Swapping side chains in a nanobody against a GIY-YIG domain protein

We start with a 123-residue nanobody, modelled against a GIY-YIG domain-containing protein from Gammaproteobacteria, which it holds mainly through CDR1 and CDR3.

Starting design: QLQLQESGPGLVKPSETLSLTCTVSGGSINSEYFAWGWIRQPPGKGLEWIGHIYSSGSTKYNPSLENRVTISVDTSKNQFSLKLSSVTAADTAVYYCARFYVIDGGRPLIFVRGQGTLVTVSS

Target: MNADKPWFIYLLRCADNSLYAGVTTDISRRLLEHNTCNVKGAKYTRVRRPVTLAYAEPANTRQQACQREYQIRKLSKTKKEQLVNSYIKTQL

Backbone model:
């Protein structure tokens, strides 16, 4: 009966206006790590701080999240920006 | 895939109670991690969060509406509902049900949303 902990695929907007893709089970923790932690963050985002959440979607399993991340990484810049814009329009 | 569908009357008289139901299909409403709730968009205005509920029964409401709002969940029917009492013309809006994820710091993210239903408050 374990409630399934969701996985999230996300895009971060970096300070140089680029987008960084990742997966996590905890968006808040991961965003904090990218902005503040030199060990657990990522090299790409460390030198492009601050970063903000630009896109997220849930997935039911790690495997599904990783497959979706791969698909998103293959998108053109234009298509990634389309995902970001659509996501932002649905938020409060 | 997960789908949400609003149902309920599209016309409500002033001073009466607006009542909507959201039916969840393609997934279970019973989750520790997602909340279920309502947003609305009055004509020509932006989206306004109304409130949300977890399957546990734990609720949070927009302070501007909390005196008139009740959100309920029925896990056996895979449904949740909105009641907004004492309506006026200002409550005319498109109402959406949605699945929320609340991150630390209190900001809700919306991942799945119904198509919306127009509710008009009129004599």
């Amino acid at each position: 009966m374990n409630a399934d902990k969701p996985w999230f695929i996300y895009l971060l907007r970096c300070a140089d206006n680029s987008l960084y893709a990742g997966v996590t089970t905890d968006i808040s923790r991961r965003l904090l790590e990218h902005n503040t932690c030199n060990v657990k963050g990522a090299k790409y985002t460390r030198v492009r701080r601050p970063v903000t959440l630009a896109y997220a979607e849930p997935a039911n399993t790690r495997q599904q999240a990783c497959q979706r991340e791969y698909q998103i990484r293959k998108l053109s810049k234009t298509k990634k920006e389309q995902l970001v814009n659509s996501y932002i329009k649905t938020q409060l | 895939q997960l789908q949400l569908q609003e149902s309920g009357p599209g016309l409500v008289k002033p001073s009466e109670t607006l009542s909507l139901t959201c039916t969840v299909s393609g997934g279970s409403i019973n989750s520790e991690y997602f909340a279920w709730g309502w947003i609305r968009q009055p004509p020509g205005k932006g989206l306004e969060w109304i409130g949300h509920i977890y399957s546990s029964g734990s609720t949070k409401y927009n302070p501007s509406l909390e005196n008139r709002v009740t959100i309920s969940v029925d896990t056996s029917k895979n449904q949740f509902s909105l009641k907004l009492s004492s309506v006026t013309a200002a409550d005319t809006a498109v109402y959406y049900c949605a699945r929320f994820y609340v991150i630390d710091g209190g900001r809700p993210l919306i991942f799945v949303r119904g198509q919306g239903t127009l509710v008009t408050v009129s004599s």

All structures and effects here come from computation, not experiment. Numbering is sequential along each chain and follows no antibody scheme.

In the binder's CDR1, Y33 and F34 meet the target around P6. CDR3 reaches target F8, S28, L53, the A56–P58 strand and the C-terminal tail, where framework residues I39 and W49 also cover target L92. Each candidate makes its swaps in the best binder so far, the incumbent, and they carry forward only if it outperforms that design.

1. We begin with I103V+F111L. I103 grazes target I27 and S28, while F111 lies against target F8, A56, E57 and P58. Computed binding goes down sharply. V103 remains peripheral, L111 keeps only F8, and binder F34 loses target P58. Reduced strand coverage may matter, though either swap could contribute.

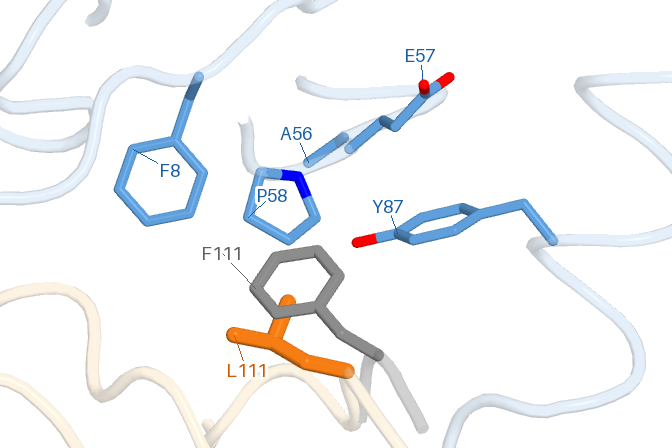
F111L, with the old side chain gray, the new one orange, and target F8, A56, E57, P58 and Y87 blue. Throughout, dashed lines are the polar contacts of just the one model drawn; a bond that most other predictions lack is treated as absent in the text.

2. R99G removes a CDR3 side chain that just brushes target P58. This is predicted to be strongly deleterious. No reliable pose emerges, and so slight a contact hardly explains that; perhaps arginine supports the loop's shape, which flexible glycine would loosen.

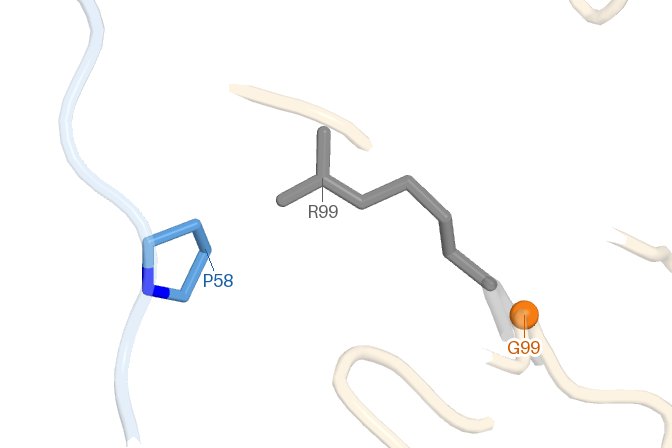
R99G beside target P58.

3. F34L+F111E replaces two rings, F34 on target P6 and P58, and F111 on target F8 and A56–P58. The candidate underperforms badly in silico and cannot be placed with confidence. Losing aromatic surface and bringing charge to a largely nonpolar patch are both plausible causes.

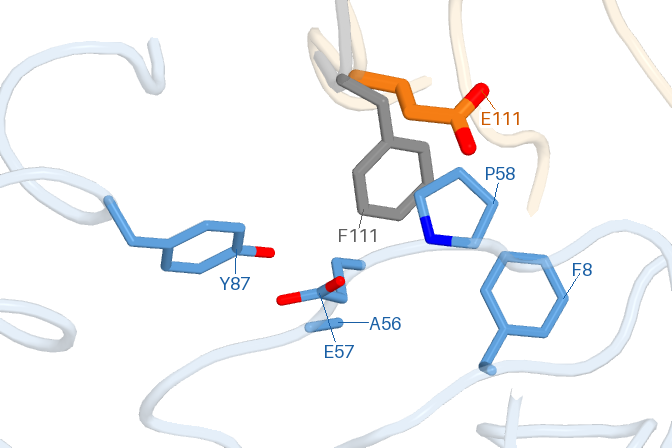
F111E, laid onto the incumbent's pose, with target F8, A56, E57, P58 and Y87.

4. Y101R changes the tyrosine resting on target F8. It is expected to hurt. Arginine still reaches F8, binder F34 joins it, and binder R107 hydrogen-bonds to the backbone of target L92, but binder D104 loses target S28. A ring may suit F8 better than a flexible, charged chain.

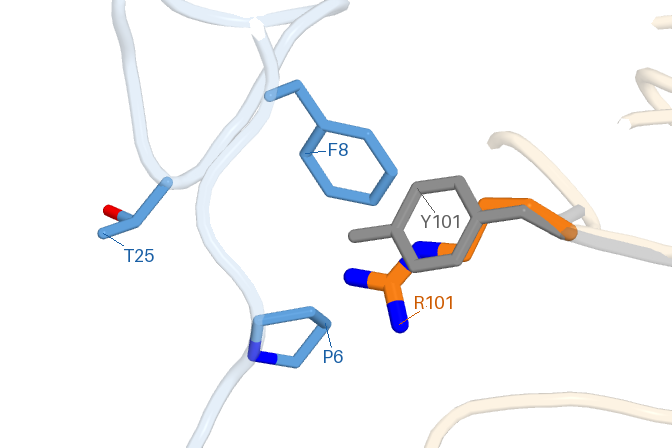
Y101R near target P6, F8 and T25.

5. Now F111L comes alone, at the ring spanning target F8 and A56–P58. Computed binding goes down. Leucine keeps F8 and P58 but misses A56 and E57; binder F34 loses P58, although binder Y101 gains target I27. Leucine seems too small for the patch, and the steeper fall in candidate 1 suggests that I103V adds a cost there.

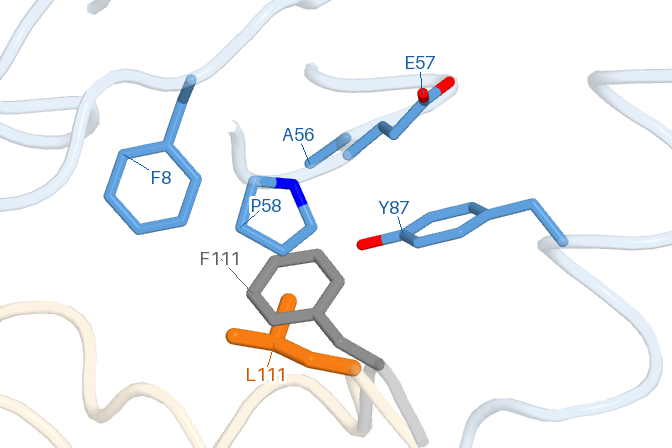
F111L against target F8, A56, E57, P58 and Y87.

6. P108D alters a proline in glancing contact with target Q91 and L92. The swap is expected to hurt greatly, and the model finds no dependable pose. Proline restricts the backbone, so its value may lie in shaping CDR3.

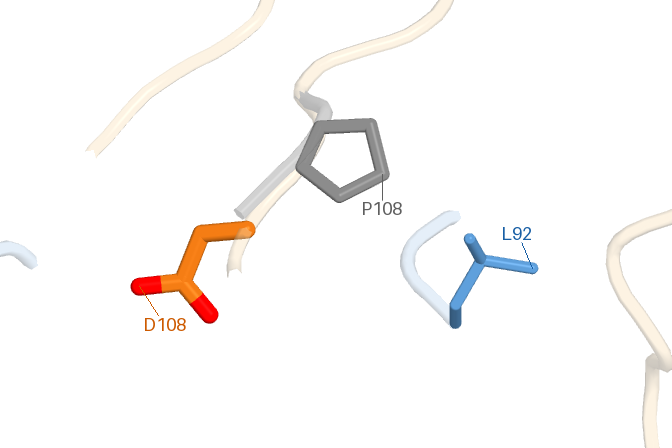
P108D, laid onto the incumbent's pose, near target L92.

7. D104S shortens a residue that touches target S28 and hydrogen-bonds to it through its own backbone. It is predicted to be neutral, and the incumbent stays. Serine loses the packing but keeps the bond, suggesting that the main chain does the useful work.

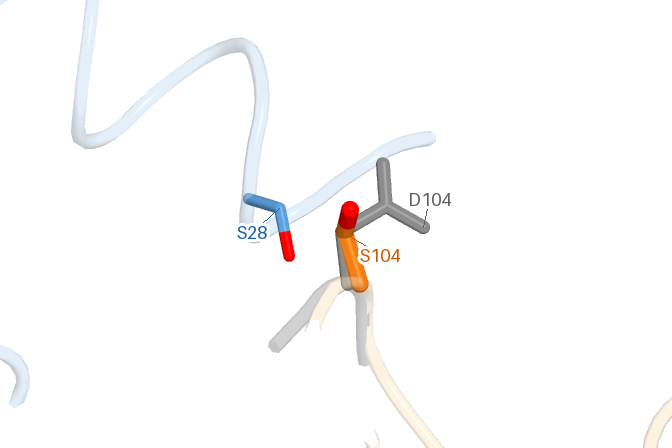
D104S beside target S28.

8. F34L trims the ring lying on target P6 and P58. Computed binding drops steeply. Leucine makes no lasting contact and binder D104 loses target S28, though binder P108 gains target L92. Aromatic rings stack well on prolines, and leucine apparently cannot substitute.

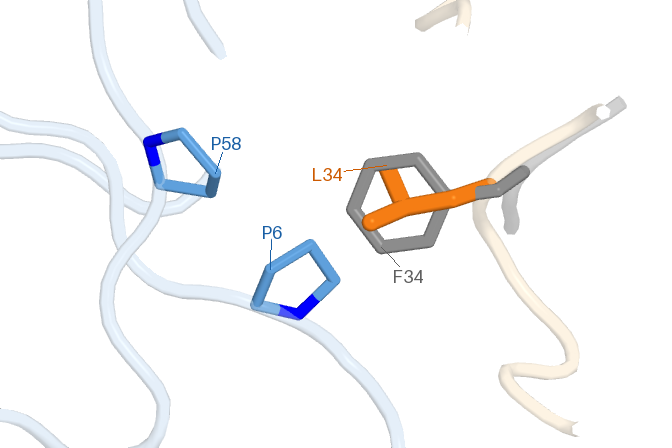
F34L with target P6 and P58.

9. Y33W+F111I changes the tyrosine along target D4, K5 and P6, and the phenylalanine over target F8 and A56–P58. The pair underperforms in silico. W33 keeps its neighbours and adds a hydrogen bond to the D4 backbone, whereas I111 holds only P58, which binder F34 loses. Lost packing is the likelier cause, but the swaps are not separated.

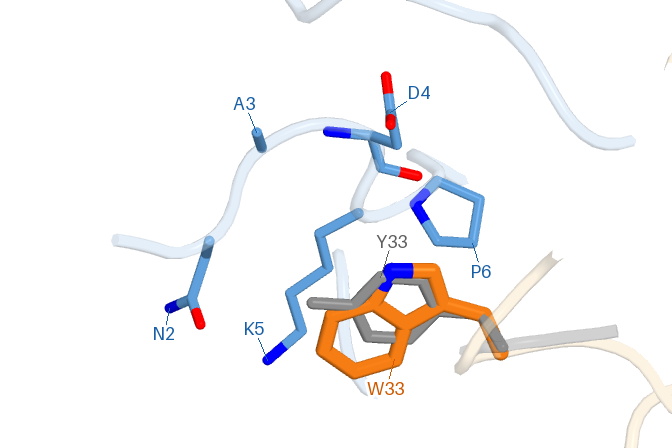
Y33W along target N2, A3, D4, K5 and P6.

10. Y101F takes the hydroxyl off the ring on target F8. Computed binding is essentially unchanged, so the swap is not kept. F8 stays covered, while binder I110 and F111 gain target T90 and Y87, respectively. In this setting the ring seems sufficient.

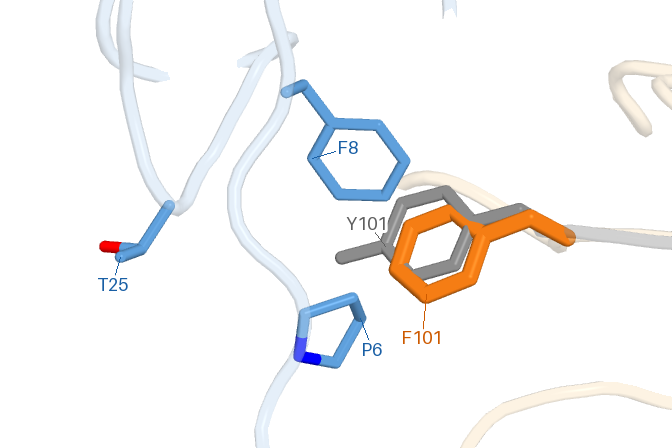
Y101F near target P6, F8 and T25.

11. E32V replaces a CDR1 glutamate with no persistent target contact. The prediction is neutral, and the incumbent stands. Valine only skims target D4, probably too lightly to matter.

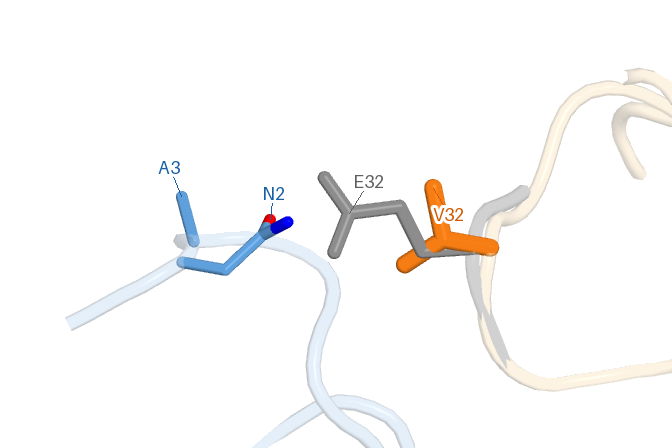
E32V near target N2 and A3.

12. In V102I+F111Y, the valine has no regular partner, while the phenylalanine covers target F8 and A56–P58. Together they are predicted to be highly deleterious. I102 stays unengaged, and the pose shifts, with Y111 meeting target P6, F8 and P58 and hydrogen-bonding to the A59 backbone. Binder F34, D104 and L109 all lose packing, which may outweigh the new bond.

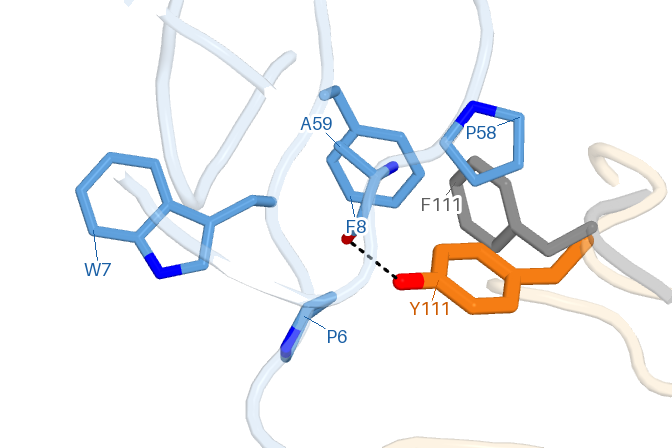
F111Y, with the old binder laid onto the new pose, among target P6, W7, F8, P58 and A59.

13. R107T+F111N exchanges an arginine that grazes target L53 and the ring on target F8 and A56–P58. Computed binding falls a long way, with no convincing pose. Small, polar asparagine probably suits that patch poorly, though R107T may share the blame.

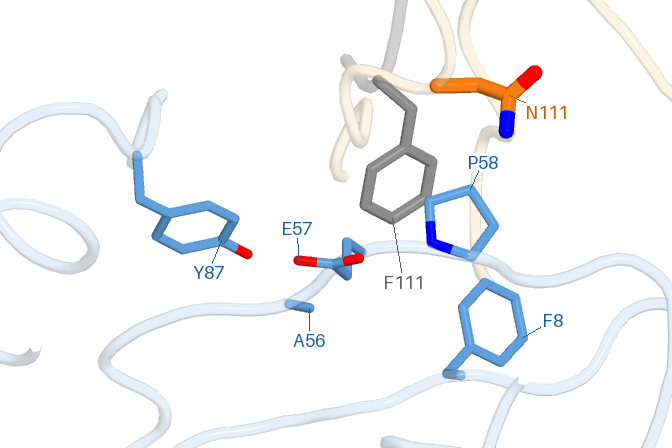
F111N with target F8, A56, E57, P58 and Y87.

14. Next is D104S+I110H. D104 sits on target S28, while I110 touches target Q91 and L92 and makes a backbone hydrogen bond to Q91. The pair is expected to help, and both swaps enter the incumbent. The backbone bonds survive, and H110 gives up L92 while hydrogen-bonding to the backbone of target T90. Binder Y101 gains target I27, though target P58 and L53 lose binder F34 and L109. Since D104S alone is neutral, histidine's polar ring is the likelier source of the gain.

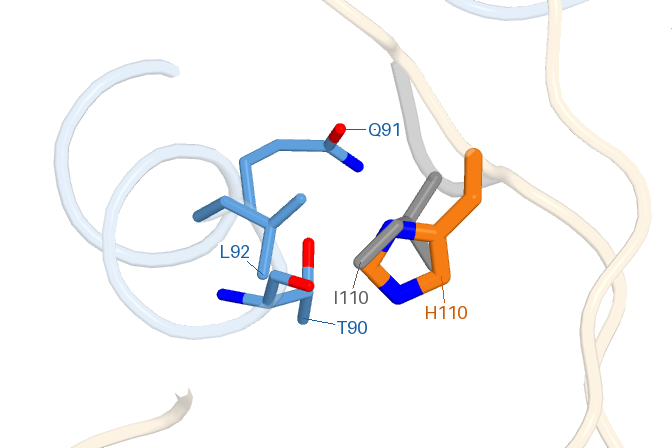
I110H beside target T90, Q91 and L92.

15. S104R+F111Y changes the serine bonded to target S28 and the ring on target F8 and A56–P58. This candidate underperforms severely in silico. R104 loses the bond, Y111 moves to target T90 and L92, and binder H110 trades its T90 bond for target P58. CDR3 appears to rearrange, and either swap could be responsible.

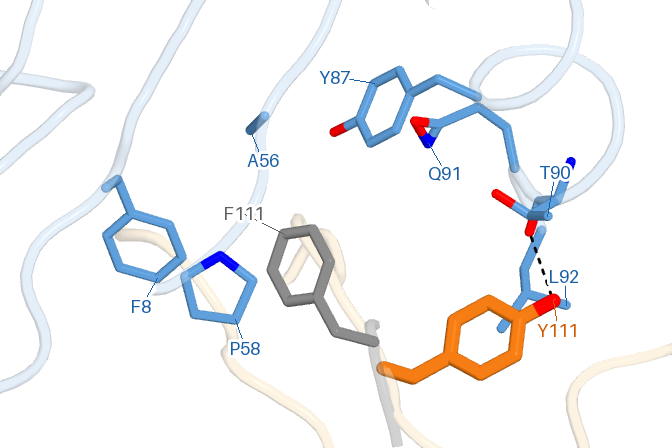
F111Y among target F8, A56, P58, Y87, T90, Q91 and L92.

16. I103Y enlarges a residue that now rests on target I27. It is predicted to be beneficial and carries forward. Tyrosine spans target I27, S28 and L53. Binder Y101 gains a hydrogen bond to the I27 backbone, binder R107 reaches target L92, and binder L109 recovers L53. The larger ring plausibly fills spare room and settles the loop.

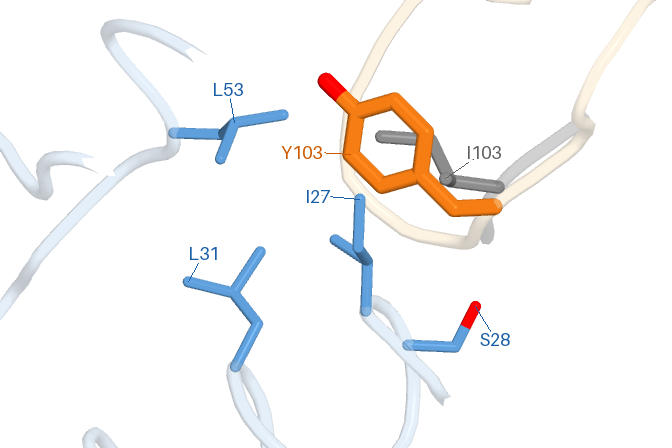
I103Y with target I27, S28, L31 and L53.

17. Y33K replaces a tyrosine that now hydrogen-bonds to target N2 and lies along N2, D4, K5 and P6. Computed binding goes down heavily. Lysine leaves that segment to bond with the backbone of target T25, and binder E32 loses its own bond to N2. The target's N-terminus seems to need a broad ring to lie against.

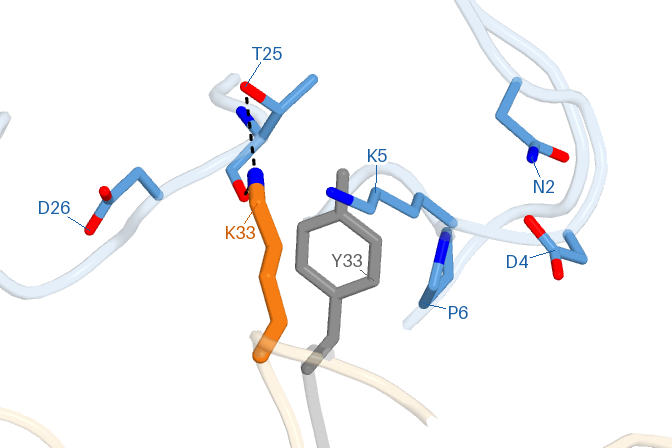
Y33K near target N2, D4, K5, P6, T25 and D26.

18. Y33D puts an acid in place of the same tyrosine on target N2 and D4–P6. It too is expected to hurt greatly. Aspartate keeps only P6, and binder E32 again loses N2. With both charges faring poorly, the missing ring is the likely common cause.

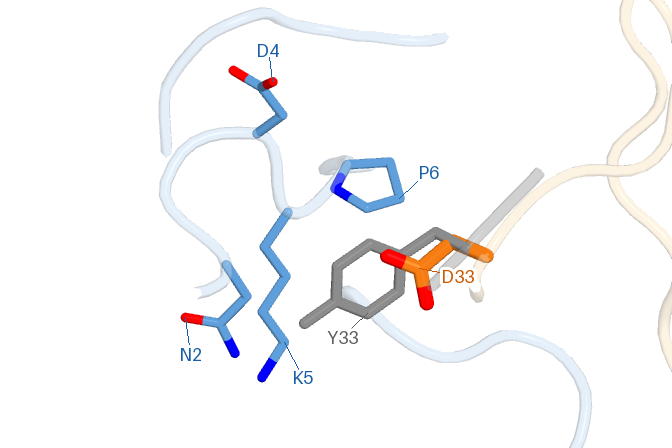
Y33D along target N2, D4, K5 and P6.

19. Consider Y101A+L109I. Y101 touches target P6, F8 and I27 and bonds to the I27 backbone, while L109 leans on target L53. The combination is predicted to be severely deleterious and yields no trustworthy pose. Alanine would probably leave a cavity, though we cannot separate that from the altered branching at 109.

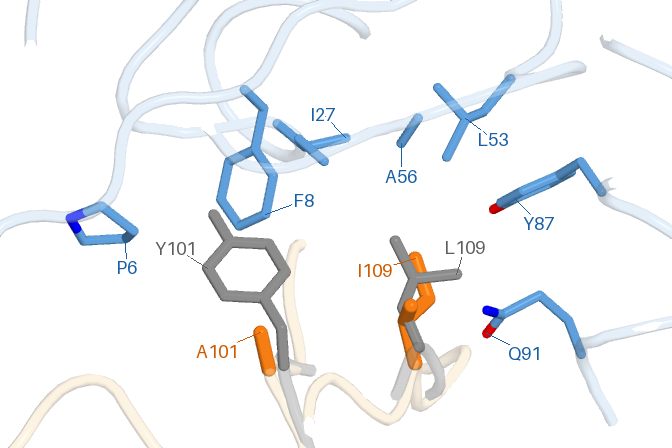
Y101A+L109I, laid onto the incumbent's pose, with target P6, F8, I27, L53, A56, Y87 and Q91.

The best design overall is candidate 16, carrying I103Y+D104S+I110H. It far outperforms the start in silico, and its interface is predicted with confidence.

Final design: QLQLQESGPGLVKPSETLSLTCTVSGGSINSEYFAWGWIRQPPGKGLEWIGHIYSSGSTKYNPSLENRVTISVDTSKNQFSLKLSSVTAADTAVYYCARFYVYSGGRPLHFVRGQGTLVTVSS

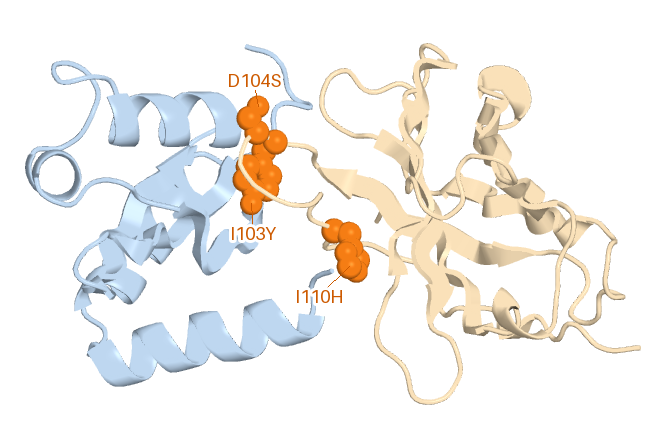
The final complex, with the target pale blue, the binder pale orange, and I103Y, D104S and I110H as orange spheres.

So what does this target want? The predictions favor aromatic side chains across the binder's face: Y33 along the target's N-terminal segment, F34 on target P6, a ring at 101 on target F8, Y103 across target I27, S28 and L53, and F111 on target A56–P58 and Y87. At the target's tail they favor binder H110 against Q91, tested alongside S104, whose backbone holds target S28. Binder I39, W49 and R107 cover target L92, and binder L109 meets target L53.

They argue against charge at binder positions 33 and 101, against shrinking F34, and against R99G and P108D, which may disturb the loop from positions with little direct contact. They also favor leaving F111 alone, since every candidate that replaces it underperforms in silico, although only leucine is tested by itself.